Student: The target is the bacterial sulfur carrier protein ThiS.

Target sequence: MNVTVNGTTRQLPGATSIADLLKELGVSSEGTAVALNGAVVPRKEHGTTMLAAEDVVEVIRAVAGG

Starting minibinder: SREALLAEAGIVIRVYRLVARALGPNAPELKEEFARLLQQLEAVGSPRTAAEKREFIRILNKMLRVIVRMADELDRLEQ

Folding the sequences together gives this model.
Amino acid sequence: MNVTVNGTTRQLPGATSIADLLKELGVSSEGTAVALNGAVVPRKEHGTTMLAAEDVVEVIRAVAGG
Amino acid sequence: SREALLAEAGIVIRVYRLVARALGPNAPELKEEFARLLQQLEAVGSPRTAAEKREFIRILNKMLRVIVRMADELDRLEQ
């Protein structure tokens, strides 16, 4: 299925959760903020929130200063 | 790249607005801090020089940290 992540389309397996997406991106739920289709997804819901075709996800992670 | 930095700032601002709305009246000090950082980012504008890009990145990193703390607060309130 096709999902947009931070403005870039990605093809993901069916039955992909937000937590699964974050793992693919190399980040954890702790230290991130996630929005799905214009709504914040609380961290405790990352593992149970399933992505669907054409979903729009925005992922924010804290980064160390340079 | 300049365009990549501007695109990232757009995402940061959009996510901020969503998290801030979800918090309602909570964490006003974090919202005030984000507002100050946004003004600083706007003062840099569209960064072209290496120095401008470093400053843009510095401010953006601070904004990211504020959003993450806002998300921490939201998660704590929804327990």

Tutor: Every structure and outcome here is computed rather than measured, with each effect drawn from comparing predicted interfaces.

Student: Should I expect valine in place of the binder's Ile67 to leave binding intact, or change it?

Tutor: Leave it about intact, by the prediction, so the starting design stays. Ile67, on helix 3, rests against the target's Ile60, while the shorter valine only grazes the target's Ala33. A smaller nonpolar side chain seems tolerable here.

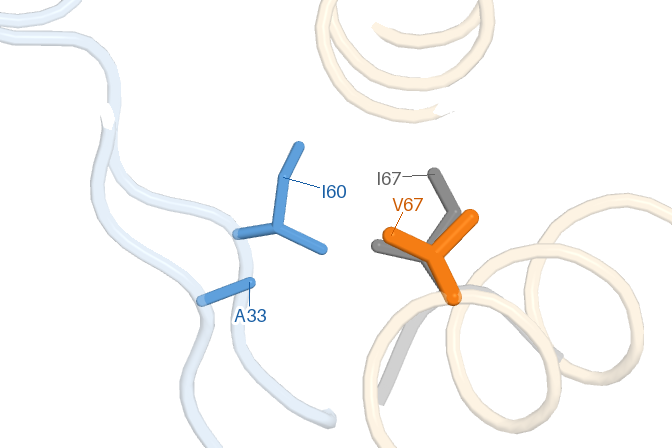
Valine in place of Ile67 near target Ala33 and Ile60, with the old side chain gray, the new one orange and target residues blue. These views use one predicted model apiece and draw its polar contacts as dashes; the description keeps to bonds found in a majority of the models.

Student: How would you classify alanine in place of Leu74: enhancing, neutral or detrimental?

Tutor: Detrimental to predicted affinity. Leu74 on helix 3 lies against the target's Val40, and the mutant cannot be placed reliably on the target. Alanine is probably too short to cover that nonpolar spot, and leucine stays.

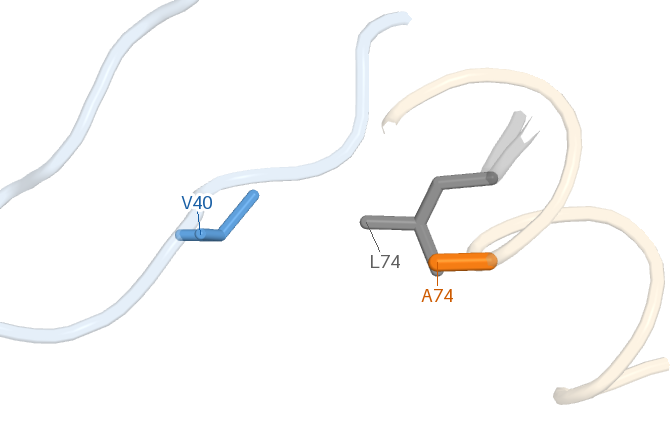
Alanine in place of Leu74, beside target Val40.

Student: With arginine in place of Glu78, would the complex be more or less stable?

Tutor: About equally stable in the model, so the edit is not kept. Glu78, at the end of helix 3, makes a backbone hydrogen bond to the target's Lys44, whereas arginine just brushes the target's Pro42. The binder shifts: its Val12, Ile57 and Asn61 meet target Ile60, Val63 and Ala62 respectively, while its Ile67 leaves Ile60. Those gains and losses may cancel.

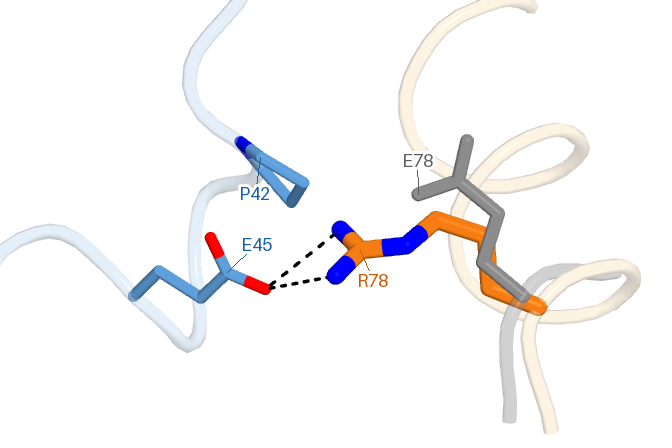
Arginine in place of Glu78 near target Pro42 and Glu45, with the old binder laid onto the new pose.

Student: What's the verdict on lysine in place of Val15?

Tutor: Unfavorable, with weaker binding expected, so valine stays. Val15 on helix 1 nestles against the target's Glu58 and Ile60, and the mutant has no dependable bound arrangement. Lysine could in principle pair with glutamate, but it is probably too long for this space.

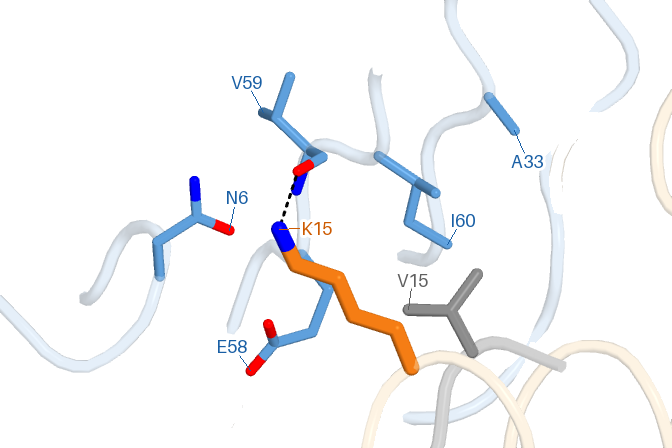
Lysine in place of Val15, with target Asn6, Ala33, Glu58 and Ile60.

Student: Which way does alanine in place of Leu18 shift affinity?

Tutor: Upward; predicted affinity rises sharply. Leu18 on helix 1 touches the target's Gly38. Alanine sits against target Ala39 and Val40 instead, and the binder's Arg21 gains a hydrogen bond to the Gly38 backbone. Less bulk seems to let the helix settle against this loop. This mutant becomes the best design so far, the base for further edits.

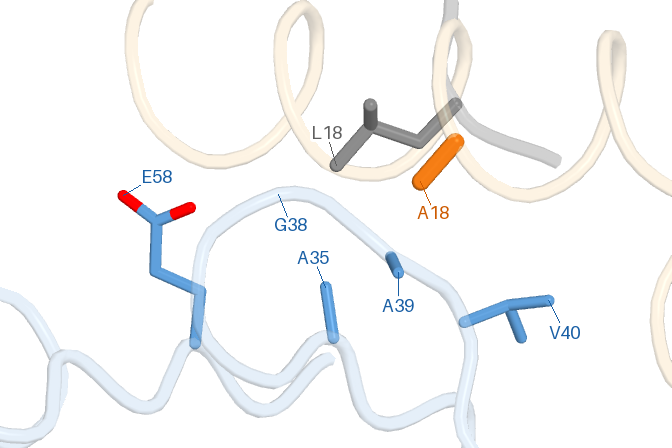
Alanine in place of Leu18, beside target Gly38, Ala39 and Val40.

Student: Would asparagine in place of Asp72 leave binding intact, or change it?

Tutor: Change it, much for the worse in the prediction. Asp72 on helix 3 forms a salt bridge with the target's Arg43. Asparagine is similar in size and still hydrogen bonds to that arginine, which suggests that the missing negative charge is the cost. Aspartate stays.

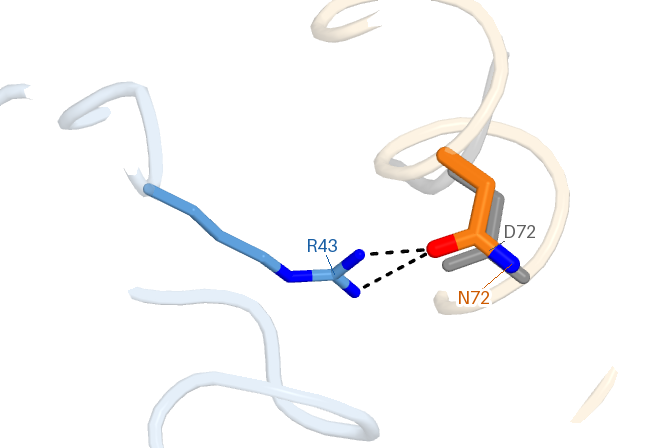
Asparagine in place of Asp72, beside target Arg43.

Student: Is tyrosine in place of Asp72 enhancing, neutral or detrimental?

Tutor: Strongly detrimental to computed affinity, and it is dropped. No trustworthy complex emerges, so the new contacts are unknown. Tyrosine presumably fails to replace the charge attraction to the target's Arg43, and its ring needs more room.

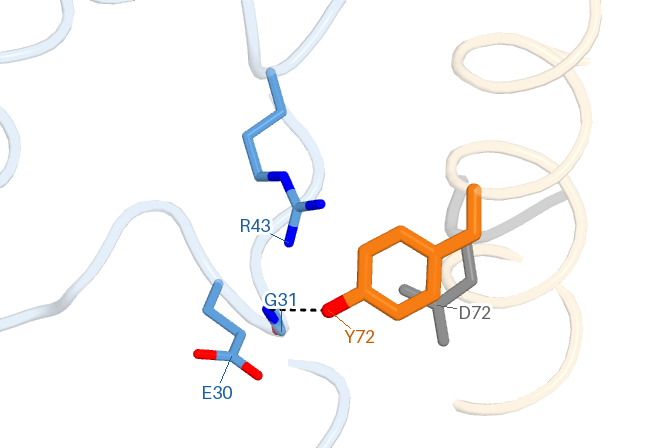
Tyrosine in place of Asp72, with target Glu30, Gly31 and Arg43.

Student: If the binder had arginine in place of Glu55, would the complex be more or less stable?

Tutor: About equally stable, as modelled. Neither side chain at this helix 3 position keeps steady contact with the target, which may be why reversing the charge matters little. Elsewhere, the binder's Glu78 trades its hydrogen bond to target Lys44 for simple packing. The edit is not carried forward.

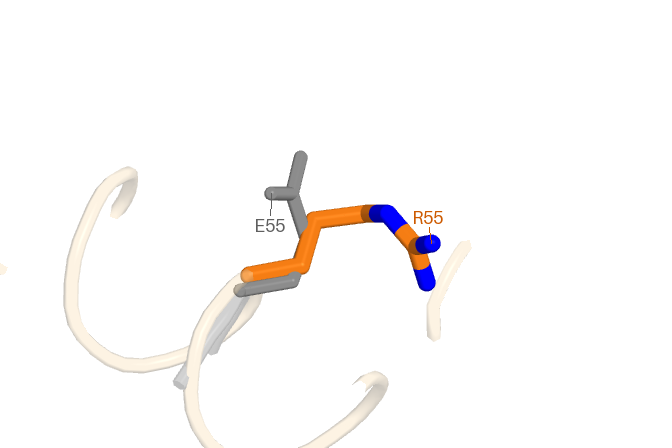
Arginine in place of Glu55, with no target residue near enough to draw.

Student: What's the verdict on asparagine in place of Ile67?

Tutor: Unfavorable, with far weaker predicted binding, so isoleucine stays. Both residues lie against the target's Ile60, so contact alone doesn't explain it. Since valine is tolerated, the likely trouble is polarity: an amide gives up water there and gets no hydrogen bond from a hydrocarbon side chain.

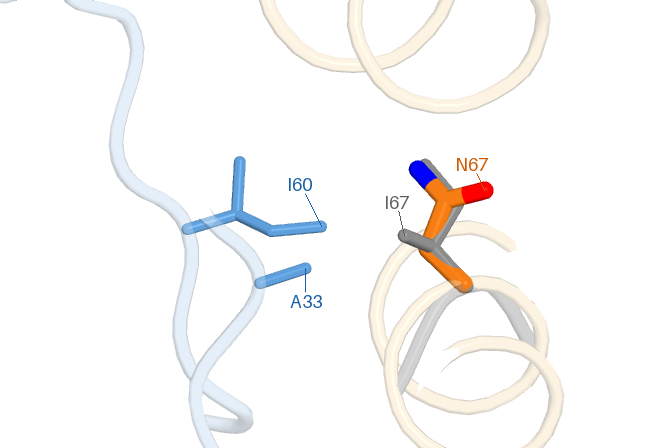
Asparagine in place of Ile67, near target Ala33 and Ile60.

Student: Predict the direction in which tryptophan in place of Asp72 shifts affinity.

Tutor: Downward; affinity is expected to drop steeply. As with tyrosine, the model finds no convincing way to dock the mutant. A large neutral ring appears to be a poor substitute for an acid facing the target's Arg43, and Asp72 remains.

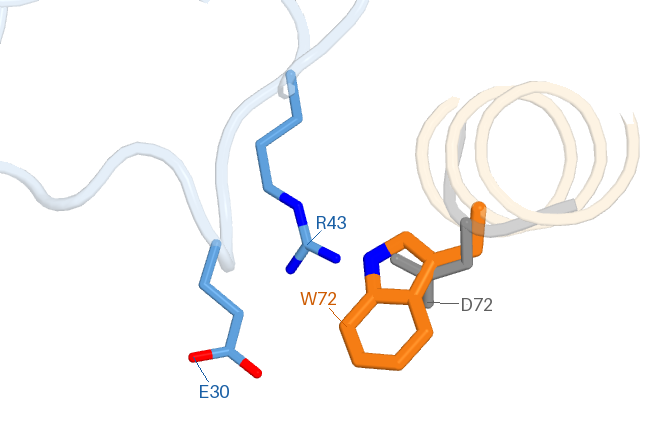
Tryptophan in place of Asp72, with target Glu30 and Arg43.

Student: Should I expect isoleucine in place of Val15 to leave binding intact?

Tutor: No, predicted binding changes greatly for the worse, and valine is retained. Valine fits against target Glu58 and Ile60, while this mutant's placement is uncertain. Isoleucine is also nonpolar and only one carbon larger, so the site seems to have very little room to spare.

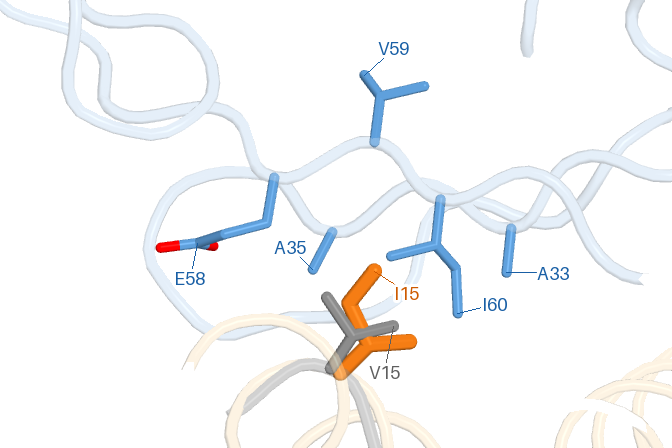
Isoleucine in place of Val15, with target Ala33, Ala35, Glu58 and Ile60.

Student: How would you classify leucine in place of Glu78?

Tutor: Enhancing, by the prediction, and this mutant is now the best design so far. Both residues lean on the target's Pro42 and make a backbone hydrogen bond to its Lys44, so no new partner accounts for the gain. Leucine may simply offer a better nonpolar surface to the proline ring than a charged side chain does.

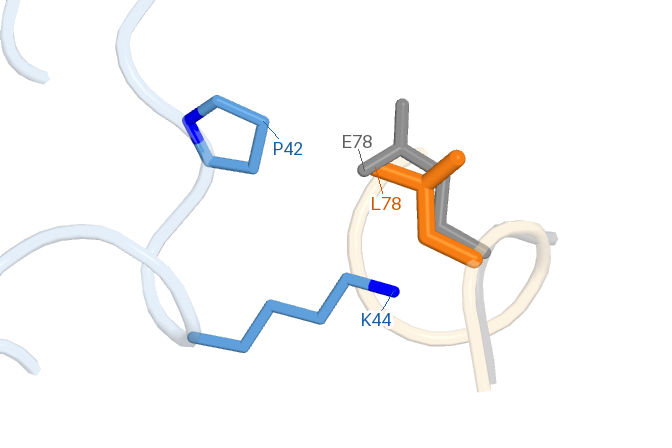
Leucine in place of Glu78, beside target Pro42 and Lys44.

Student: With Leu78 now in the binder, would isoleucine in place of Val15 make the complex more or less stable?

Tutor: Much less stable in the model, so it is set aside again. This time isoleucine can be placed, keeping valine's contacts with target Glu58 and Ile60 and also reaching Val59. Touching more residues need not mean fitting better; the extra bulk may crowd that strand.

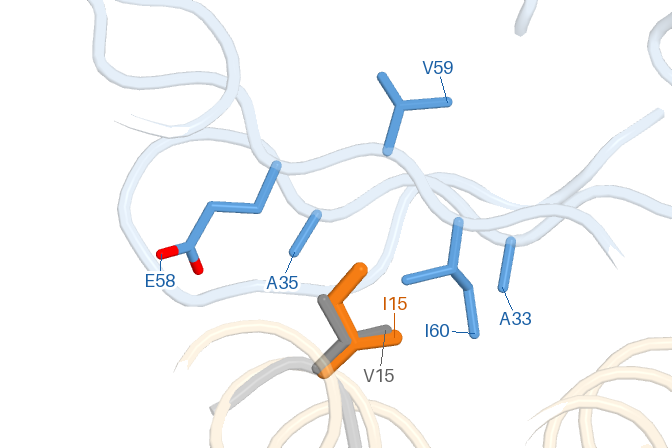
Isoleucine in place of Val15, with target Glu58, Val59 and Ile60.

Student: What's the verdict on threonine in place of Leu64 together with asparagine in place of Arg65?

Tutor: Favorable: predicted binding improves, and both helix 3 edits join the best design so far. Threonine keeps leucine's contact with the target's Ile60. Arg65 only skims target Ala62 and Gly66, whereas asparagine hydrogen bonds to the backbone of target Val63. A short amide plausibly suits that loop, but neither edit can be credited alone.

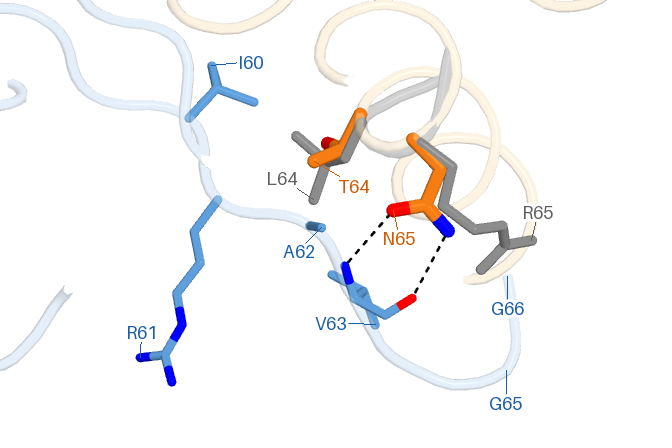
Threonine in place of Leu64 and asparagine in place of Arg65, with target Ile60, Ala62, Val63 and Gly66.

Student: Which way does affinity move with leucine in place of Asn65 and glutamate in place of Asp72?

Tutor: Neither way; computed affinity is about unchanged, and the pair is not kept. Leucine exchanges the hydrogen bond to target Val63 for packing against Ala62. Glutamate loses the salt bridge to target Arg43 and finds no lasting partner. The binder's Ile11 gains contact with target Ile60, while its Asn61 and Ile67 lose their hold on Val63 and Ile60. Perhaps keeping a negative charge at 72 is enough, or perhaps leucine offsets a loss.

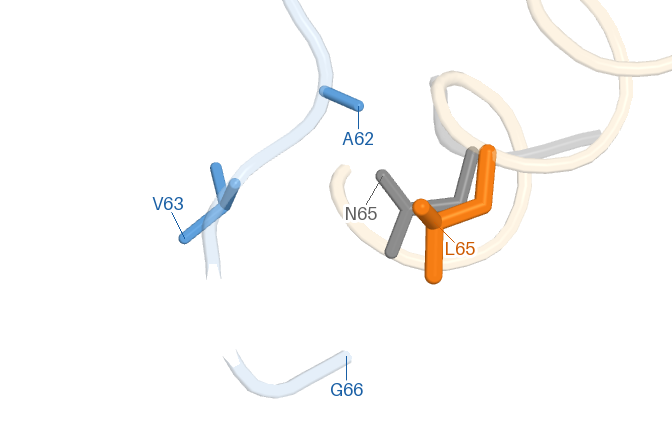
Leucine in place of Asn65, near target Ala62, Val63 and Gly66.

Student: Would arginine in place of Ile11, plus isoleucine in place of Val15, leave binding intact or change it?

Tutor: Change it, with a large predicted loss, so neither is adopted. On helix 1, arginine keeps Ile11's contacts with target Asn6 and Glu58 and adds a hydrogen bond to the Asn6 backbone. Ile15 still meets target Glu58 and Ile60, but the binder's Arg14 and Ala71 no longer pack against target Glu58 and Ala33. Isoleucine at 15 does badly by itself, so arginine's own effect is unclear.

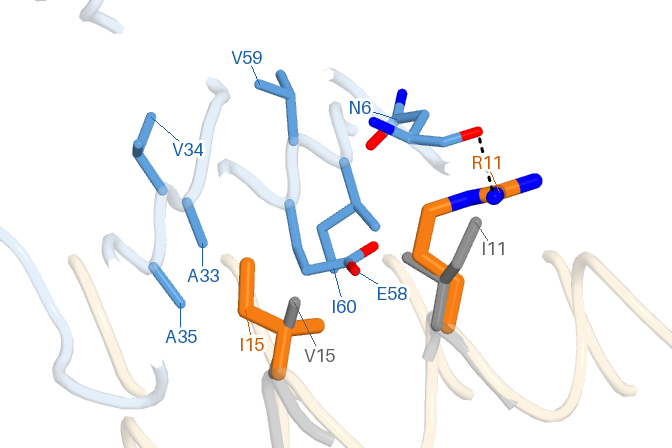
Arginine in place of Ile11 and isoleucine in place of Val15, with target Asn6, Ala33, Glu58 and Ile60.

Student: Classify lysine in place of Val15 combined with glutamine in place of Val68.

Tutor: Highly detrimental to expected affinity, and both valines stay. Val15 sits against target Glu58 and Ile60, and Val68 on helix 3 against target Gly31, Arg61 and Ala62. The mutant gives no reliable structure of the complex. Longer, polar side chains may disrupt both patches, though lysine is already harmful alone and glutamine's share is unknown.

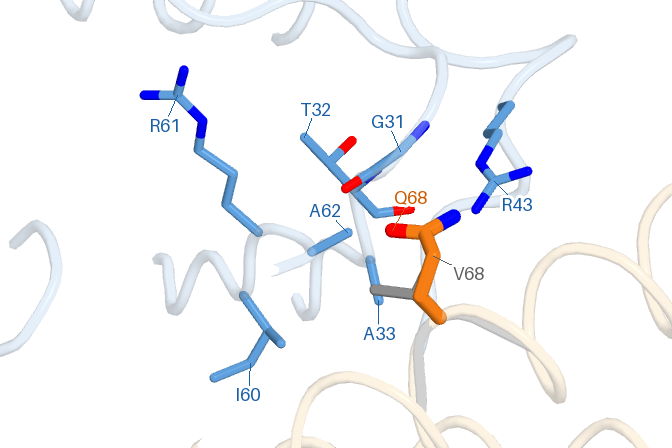
Glutamine in place of Val68 near target Gly31, Arg61 and Ala62, with the mutant laid onto the earlier design's pose.

Student: Which design comes out best overall?

Tutor: The one carrying Ala18, Thr64, Asn65 and Leu78. It is predicted to bind far better than the start, and its interface is modelled with confidence.

Final sequence: SREALLAEAGIVIRVYRAVARALGPNAPELKEEFARLLQQLEAVGSPRTAAEKREFIRILNKMTNVIVRMADELDRLLQ

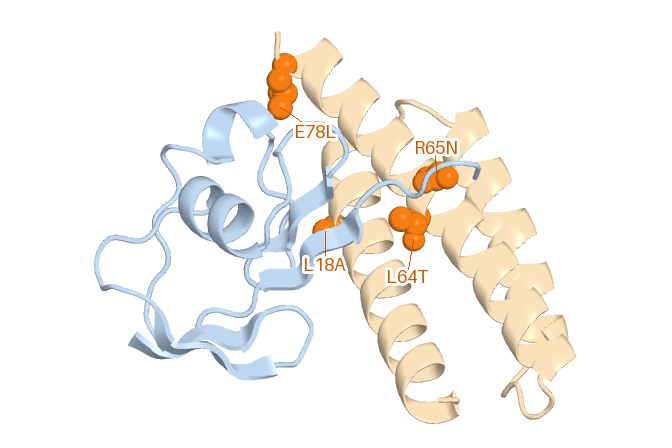
The whole final complex, with the target pale blue, the binder pale orange and side chains that differ from the start as orange spheres.

Student: So what does this target want from a binder?

Tutor: On helix 1, the predictions favor compact nonpolar side chains: valine at 15 against target Glu58 and Ile60, and alanine at 18 against target Ala39 and Val40. Around them, the binder's Ile11 meets target Asn6, its Arg14 forms a salt bridge with Glu58, and its Val19 touches Val40.

On helix 3, they favor a nonpolar residue at 67 near target Ile60, leucines at 74 and 78 for target Val40 and Pro42, and a negative charge at 72, where aspartate pairs with target Arg43. The binder's Val68 and Ala71 add packing, and its Thr64 and Asn65 are favored as a pair.

They argue against lysine or even isoleucine at 15, a return to bulky leucine at 18, a polar amide at 67, neutral replacements at 72, and trimming Leu74 to alanine.